# Mutating a minibinder against a bacterial GyrI-like domain

The target is a bacterial GyrI-like small molecule binding domain-containing protein.

Target sequence: MELCVQCLHLGSYGKEPATMAKMHAFIEDSGYELDFQEGRHHHEIYLSDPRRVAPDKLKTILRVPVK

Starting binder: DEPEVLLEQQLLLQDAAGTDRLFRFEIVADKDDPGTVFAFVYDEDDDLVAVLIESTDRDGARYSREELERIAREFAASIEVFLRGDADAFRFIQ

Modelled complex:
């Protein structure tokens, strides 16, 4: 795997932009930048069934490529 | 119609205690969108743990065996970080 940054998002999908903003700040503060290009994308890994889990209890891994 | 299974692998992942845990990774084709696959992870009790959806922008392309194996390894790496229990930390992975 080429270099990425990952975190766990706990909460509704609609609150993901707030988590992404924190992740982007962490990346910049660490001296890296986003590396979105052909073949390198944002990924979401779903750990909770939204039909069974309340939105504020959903768990989603967010992963972005960096350089 | 059974879903087309493109790859099935068993992988050992370490939990927070350093214990190897066996997981079954299964990648299936989306019958209606040839550029999309679904990756599923099952634990030793055959319970579904996680789902990843992967898509390519390449026109008409299907994933090669090597690409599917890479998708599974990258998916496993992300799951292993989660299993180690430092859930709210930002992590570099490679």
């Amino acid at each position: 795997m080429e270099l990425c940054v990952q975190c766990l998002h706990l909460g509704s999908y609609g609150k993901e932009p707030a988590t992404m903003a924190k992740m982007h700040a962490f990346i910049e503060d660490s001296g890296y930048e986003l590396d979105f290009q052909e073949g390198r994308h944002h990924h979401e890994i779903y750990l909770s069934d939204p039909r069974r889990v309340a939105p504020d209890k959903l768990k989603t891994i967010l992963r972005v490529p960096v350089k | 119609d059974e879903p087309e299974v493109l790859l099935e692998q068993q992988l050992l992942l370490q939990d927070a205690a350093g214990t190897d845990r066996l997981f079954r990774f299964e990648i299936v084709a989306d019958k209606d969108d040839p550029g999309t696959v679904f990756a599923f992870v099952y634990d030793e009790d055959d319970d579904l743990v996680a789902v990843l959806i992967e898509s390519t922008d390449r026109d008409g392309a299907r994933y090669s065996r090597e690409e599917l194996e890479r998708i599974a390894r990258e998916f496993a790496a992300s799951i292993e970080v989660f299993l180690r229990g430092d859930a709210d930390a930002f992590r570099f992975i490679q």

All structures and outcomes described here are predictions from a model, and none has been checked by experiment.

## Trial 1

With V51M and F82Y, the binder is predicted to hold the target more firmly. On binder strand 4, Met51 keeps the backbone hydrogen bond to target Tyr46 and adds packing against it. On helix 1, Tyr82 meets target Leu8, Leu47 and Ile61 as phenylalanine does. Binder Leu52 eases away from target His43. The added packing may explain the gain, though neither mutation is tested alone. Both carry forward into the incumbent, the best design so far.

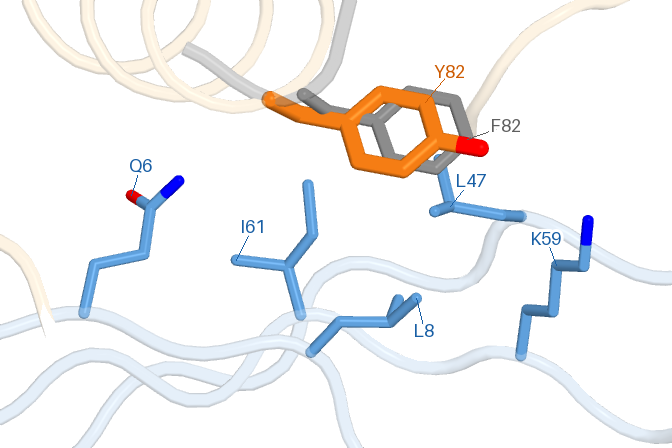
F82Y, with the old side chain gray, the new one orange, and target Gln6, Leu8, Leu47, Lys59 and Ile61 blue. Only one of the repeated predictions is pictured each time, with dashes for its possible hydrogen bonds; only those that persist from model to model count as bonds in the text.

## Trial 2

E54H and I93W are evaluated together, and the computed call on binding is strongly unfavorable. In the incumbent, Glu54 hydrogen-bonds to target His43, while Ile93 on strand 5 pairs with the backbone of target Cys4 and rests against Met1 and Gln6. The variant cannot be placed reliably, so crowding by tryptophan is only a conjecture.

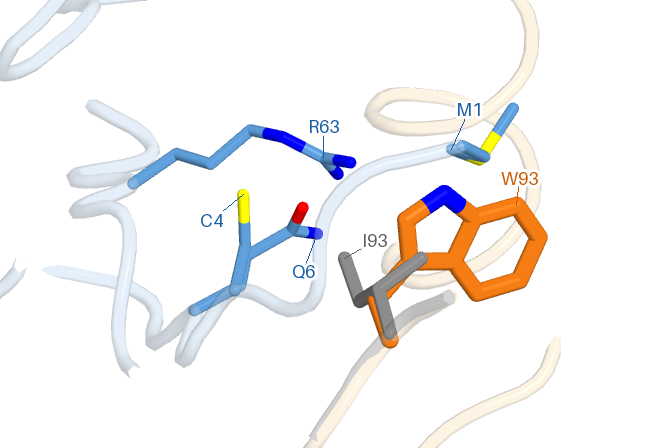
I93W beside target Met1, Cys4, Gln6 and Arg63.

## Trial 3

After E74L and A77H, both on helix 1, predicted binding deteriorates sharply. Binder Leu74 keeps a backbone hydrogen bond with target Arg63 but lacks glutamate's salt bridge to it and its contact with Met1. Binder His77 finds no lasting partner, and Ile93 also leaves target Met1. A new salt bridge from binder Arg70 to target Glu2 apparently fails to compensate.

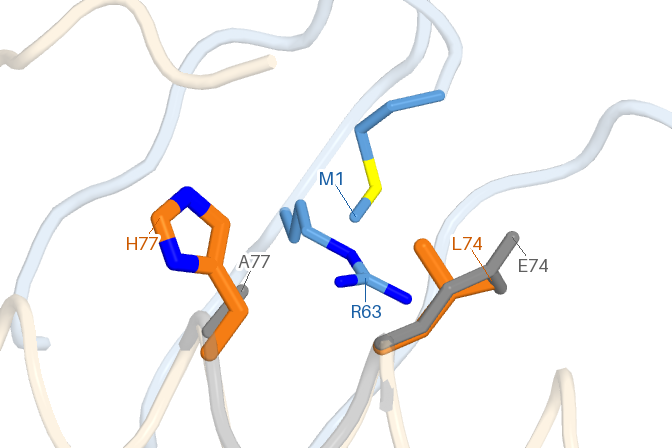
E74L and A77H with target Met1 and Arg63.

## Trial 4

The modelled interaction between the target and the E54D, F92S variant suffers. On binder strand 5, Phe92 lies against target Leu3, Val5, Phe26, Ser30, Tyr32 and Val66, whereas serine reaches only Tyr32, to which it hydrogen-bonds. Binder Asp54 retains the bond to target His43 and adds one to His41, so uncovering the largely nonpolar patch is the likelier cost.

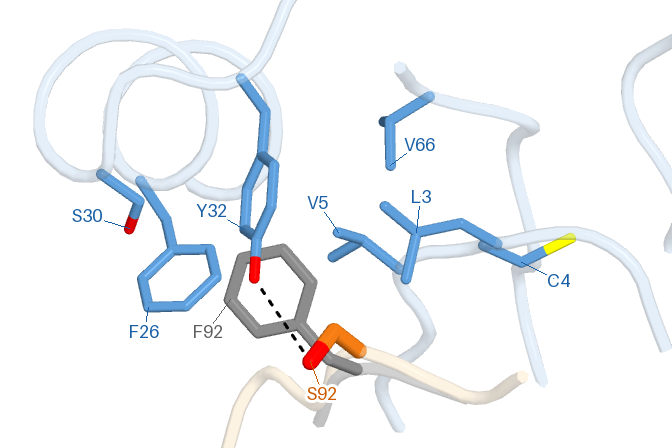
F92S among target residues including Leu3, Val5, Phe26 and Tyr32.

## Trial 5

With D1N, I79L, F90P and F92L, the binder is expected to hold the target less firmly. Binder residues 1 and 79 make little or no contact, and Pro90, in a loop, preserves packing with target Cys7, Lys22, Met23 and Phe26. Binder Leu92 keeps only target Leu3 and Tyr32, which suggests that this site needs a broad side chain as well as a nonpolar one.

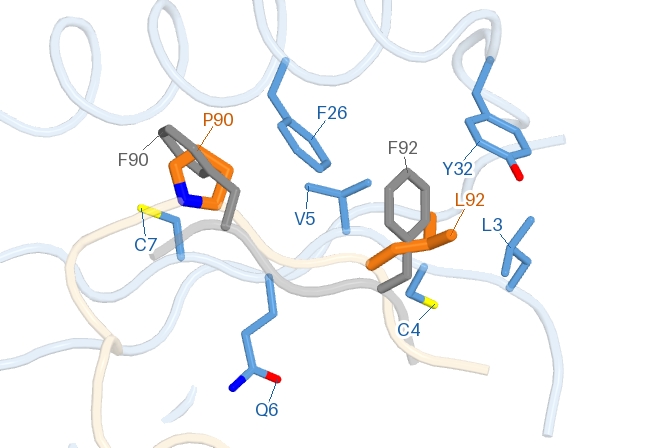
F92L and F90P near target Leu3, Val5, Cys7, Phe26 and Tyr32.

## Trial 6

For R91S with I93K, the predicted effect on binding is highly unfavorable. The incumbent's Arg91 and Ile93 join strand 5 to the backbone of target Gln6 and Cys4, but the variant has no dependable docking geometry. Lysine may be a poor substitute for a branched, nonpolar residue beside target Met1, although its effect cannot be separated from serine's.

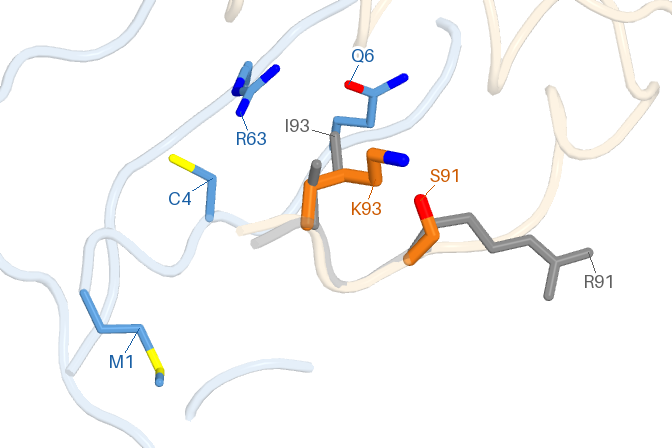
I93K and R91S with target Met1, Cys4, Gln6 and Arg63.

## Trial 7

Following L52I and S78Q, computed binding deteriorates greatly, and the arrangement of the complex becomes uncertain. The incumbent's Leu52 only grazes the target, but its Ser78, on helix 1, hydrogen-bonds to target Gln6 and Arg63. Glutamine can also form hydrogen bonds, yet it may be too long for a space that suits serine.

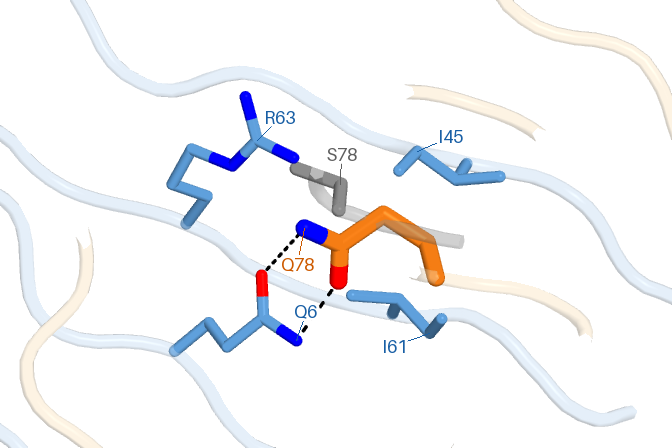
S78Q amid target Gln6, Ile45, Ile61 and Arg63.

## Trial 8

The target's interaction with the A50S, E74D, A89I, F92Y variant is predicted to suffer. New hydrogen bonds link binder Ser50 to the backbone of target Tyr46, and binder Tyr92 to target Ser30, while binder Ile89 stays peripheral. However, the shorter Asp74 loses the salt bridge to target Arg63, and Tyr92 misses target Val66. The added bonds, which must compete with water, may not repay these losses.

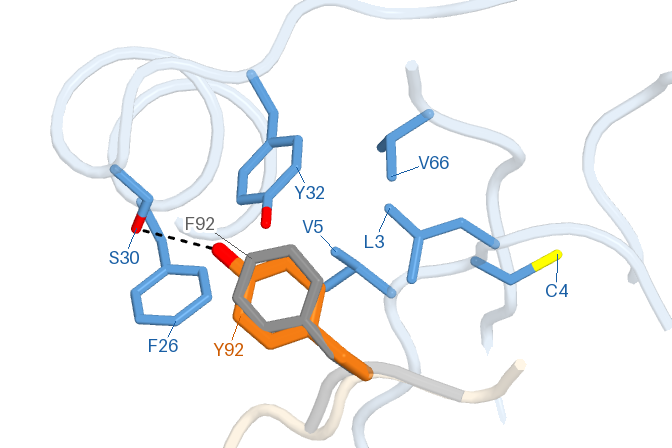
F92Y with target Leu3, Val5, Phe26, Ser30, Tyr32 and Val66.

## Trial 9

With A50M and M51V, the binder is modelled as holding the target far less firmly, and no trustworthy complex emerges. Returning to Val51 presumably gives up methionine's packing against target Tyr46. The starting binder docks with valine there, however, so suspicion also falls on enlarging Ala50, which lies close to target Ile45, Tyr46 and Leu47.

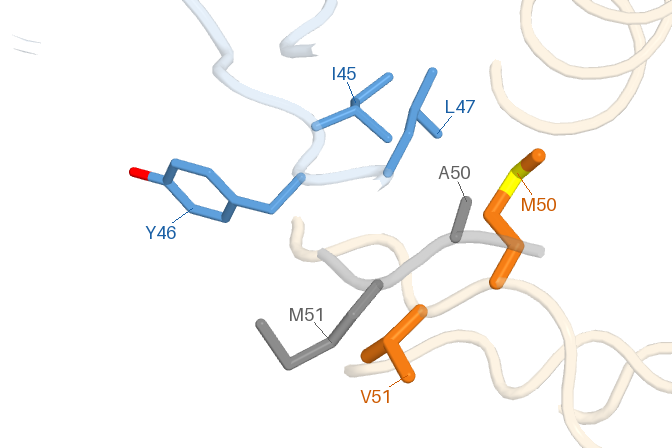
M51V and A50M alongside target Ile45, Tyr46 and Leu47.

## Trial 10

A50I and E74Q are assessed as a pair, and the predicted verdict is strongly unfavorable. Glutamine lacks the charge that binder Glu74 offers target Arg63, and isoleucine adds branched bulk to strand 4. Either could matter, but the variant's position is too uncertain for its contacts to decide the question.

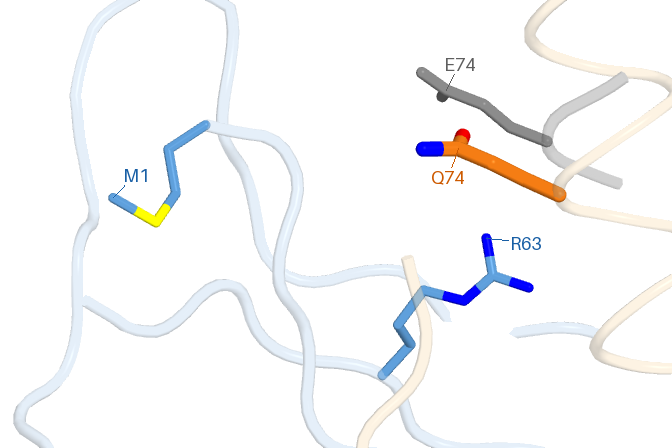
E74Q next to target Met1 and Arg63.

## Trial 11

After E74Y, S78T, R91L and Q94M, expected binding deteriorates severely, leaving no well-defined complex. Binder Glu74 and Ser78 both engage target Arg63 in the incumbent, so replacing them together plausibly disrupts that polar site. The changes to binder Arg91, paired with target Gln6, and binder Gln94, against target Leu3, may also contribute.

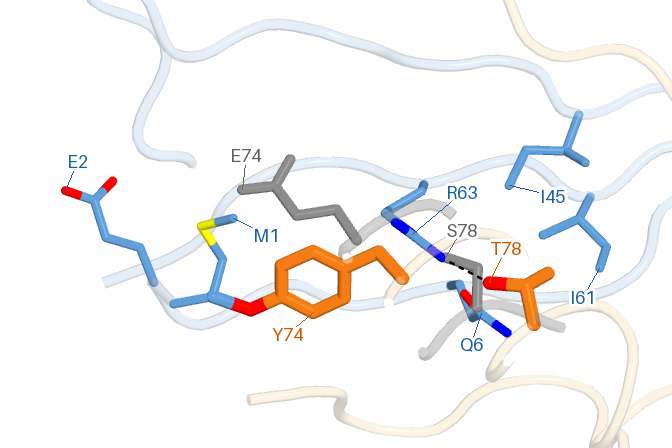
S78T and E74Y near target Met1, Gln6, Ile45 and Arg63.

## Trial 12

The computed interaction of the A50Y, F75Y variant with the target suffers heavily. On binder helix 1, Phe75 touches target Ile45; tyrosine also reaches Arg63 and hydrogen-bonds to His43. Binder Tyr50 gains packing with target Leu47, while binder Met51 loses its packing with target Tyr46. Since contacts are mostly gained, they do not explain so large a decline.

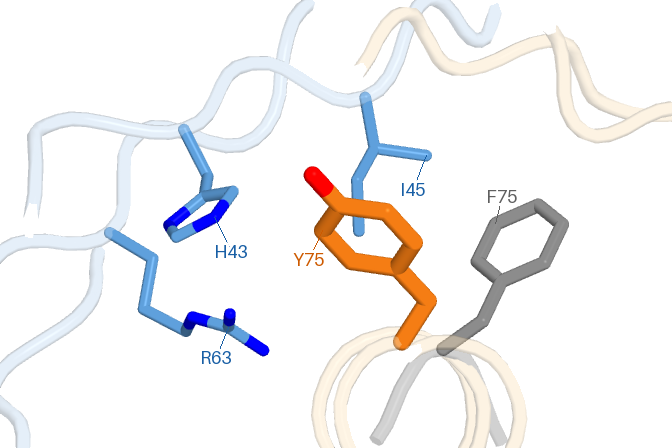
F75Y with target His43, Ile45 and Arg63.

## Trial 13

With S55R and R91F, the binder's predicted hold on the target is firmer. Binder residue 55, on strand 4, has no persistent contact before or after, and Phe91 keeps arginine's backbone bond to target Gln6. Binder Phe92 even loses target Val66. The contacts offer no explanation, though phenylalanine's preference for strands might help. Both mutations join the incumbent.

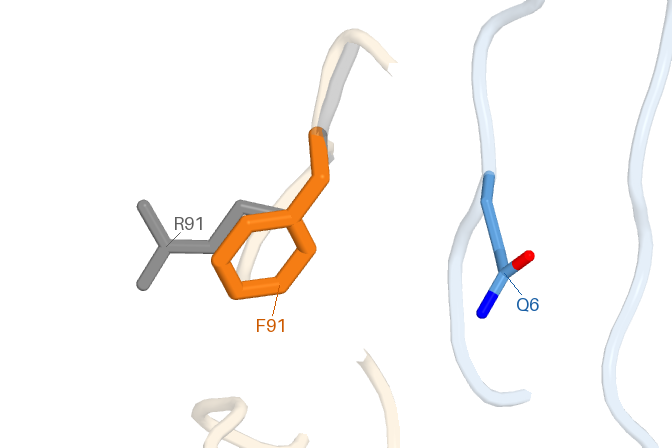
R91F beside target Gln6.

## Trial 14

For F90V and I93L, the computed call against the new incumbent is unfavorable. Binder Val90 still touches target Cys7, Lys22 and Phe26 but no longer Met23. Binder Leu93 keeps its backbone bond to target Cys4 while losing the packing against it. Reduced nonpolar contact probably outweighs a new backbone hydrogen bond between binder Asp88 and target Lys22.

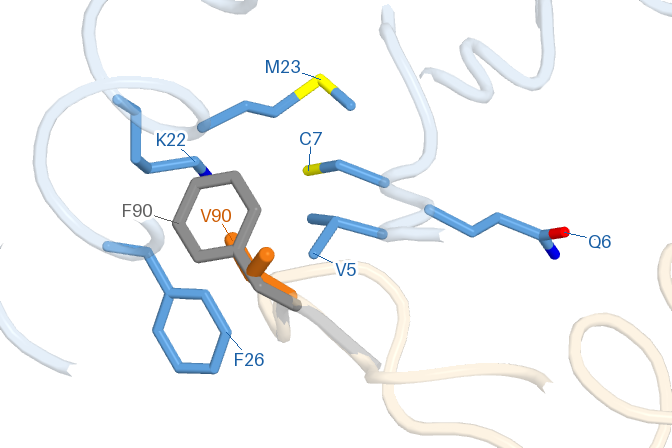
F90V near target Cys7, Lys22, Met23 and Phe26.

## Trial 15

After M51F, E54Q, F75V and F90D, modelled binding deteriorates steeply. The first three positions retain their partners, but binder Asp90 only brushes target Gln6 and Cys7. Binder Phe91 takes up contact with target Cys7, Lys22 and Met23, while helix 1 loses contacts with target Met1, Gln6 and Arg63. A carboxylate may be unwelcome on this mostly nonpolar surface, forcing the interface to rearrange.

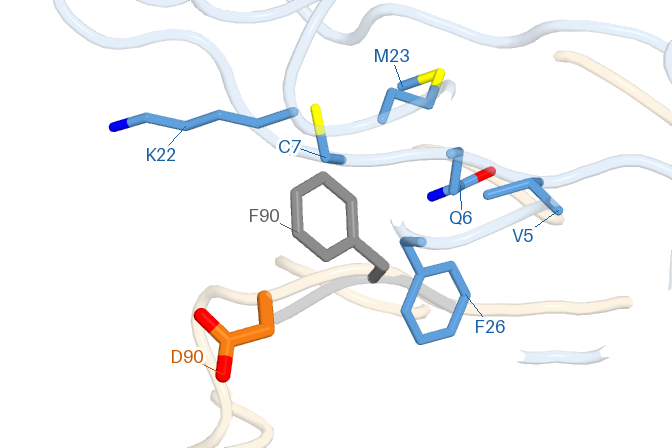
F90D with target Gln6, Cys7, Lys22, Met23 and Phe26.

## Trial 16

The interaction between the target and the S78Q, Y82E variant is expected to suffer greatly, and its geometry is unresolved. Glutamate puts a charge where binder Tyr82 covers the hydrophobic target residues Leu8, Leu47 and Ile61. That is probably costly, but S78Q also accompanies the decline in trial 7 and might suffice alone.

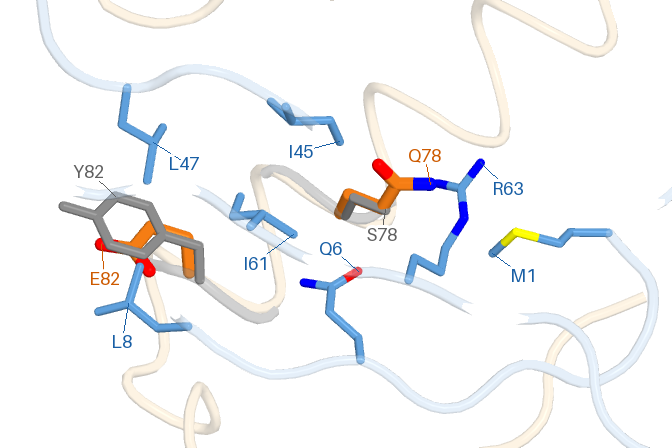
Y82E and S78Q laid onto the earlier design's pose, with target Gln6, Leu8, Leu47, Ile61 and Arg63.

## Trial 17

With A50V, E54A, V81I and I93M, the binder is predicted to hold the target much less firmly. Alanine cannot reproduce the side-chain bond from binder Glu54 to target His43. The other mutations reshape nonpolar residues at the interface, including binder Val81, which rests on target Gln6. Without a credible bound structure, the cause remains open.

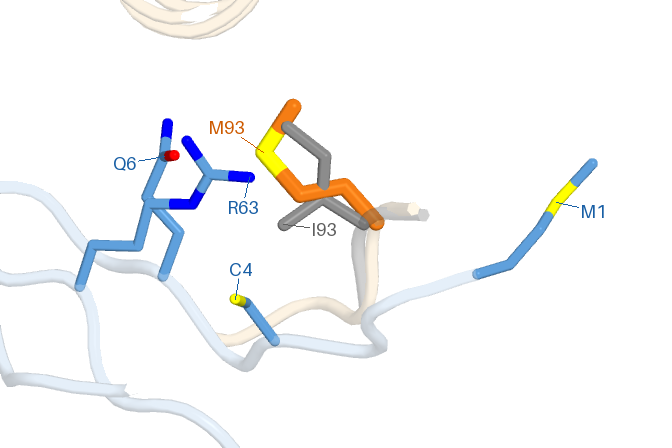
I93M near target Met1, Cys4, Gln6 and Arg63.

## Trial 18

A50V, S78H, V81L and F90Q are evaluated together, and the modelled result is very unfavorable. Binder positions 50, 78 and 81 all grow, while a polar amide replaces the ring that meets target Met23 and Phe26. Crowding and lost hydrophobic contact are both plausible, but the binder cannot be located securely enough to tell.

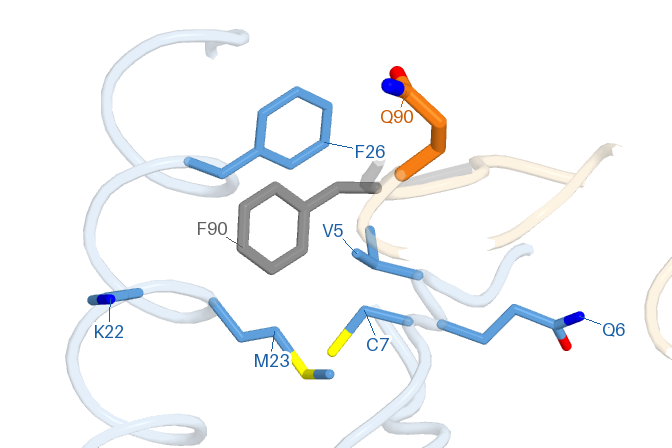
F90Q beside target Cys7, Lys22, Met23 and Phe26.

## Trial 19

After L52E, D57P, G85N and A89G, predicted binding improves. Binder Glu52 keeps leucine's packing against target Ile45 and adds a hydrogen bond to His43, its nonpolar stem and polar tip suiting this mixed surface. In the binder's loops, Pro57 loses aspartate's bond to the backbone of target Gly39, Asn85 makes no stable contact, and Gly89 remains marginal. Glu52 is a plausible contributor, but it is not isolated. All four mutations are kept.

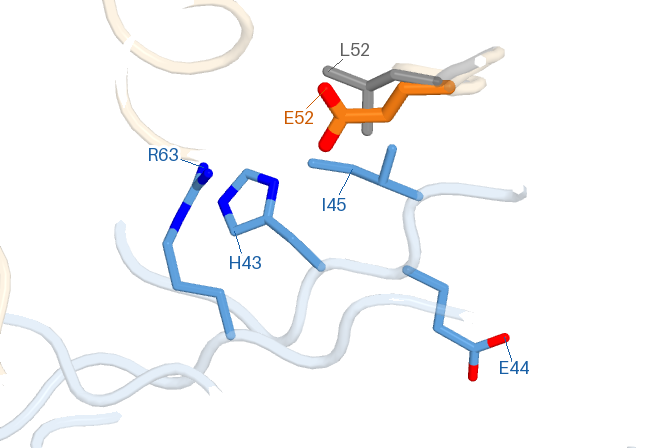
L52E with target His43, Glu44, Ile45 and Arg63.

## The resulting design

The trial 19 variant is the best overall, combining V51M, F82Y, S55R, R91F, L52E, D57P, G85N and A89G. It is predicted to bind far better than the starting design, and its interface is modelled with confidence.

Final binder: DEPEVLLEQQLLLQDAAGTDRLFRFEIVADKDDPGTVFAFVYDEDDDLVAMEIERTPRDGARYSREELERIAREFAASIEVYLRNDADGFFFIQ

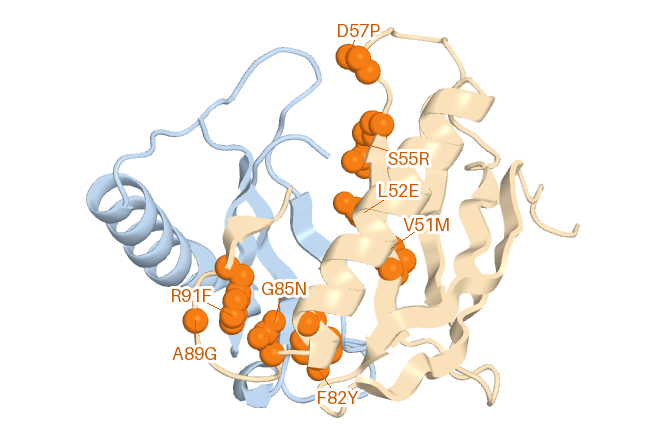
The whole final complex, with the target pale blue, the binder pale orange, and side chains that differ from the start as orange spheres.

## What the target wants from a binder

Because every trial combines mutations, preferences at single positions are inferences. The predictions favor backbone pairing on two fronts: binder residue 51 with target Tyr46, and binder residues 91 and 93 with target Gln6 and Cys4. The best design places methionine, phenylalanine and isoleucine at these three binder positions.

Around these strands, the predictions favor aromatic cover for nonpolar surfaces. Binder Phe90 covers target Cys7, Met23 and Phe26; binder Phe92 covers target Leu3, Val5, Phe26 and Tyr32. From the binder's helix, Phe75 meets target Ile45, and Tyr82 meets target Leu8, Leu47 and Ile61.

The favored polar partners have a particular length and charge: binder Glu74 for target Arg63, a small Ser78 for target Gln6 and Arg63, and binder Glu52 and Glu54 for target His43.

On the binder, the predictions argue against enlarging Ala50 or Ser78, shortening or neutralizing Glu74, replacing Ile93, and putting smaller or charged residues at 82, 90 or 92. Extra hydrogen bonds do not appear to make up for the loss of established packing or of the salt bridge to target Arg63.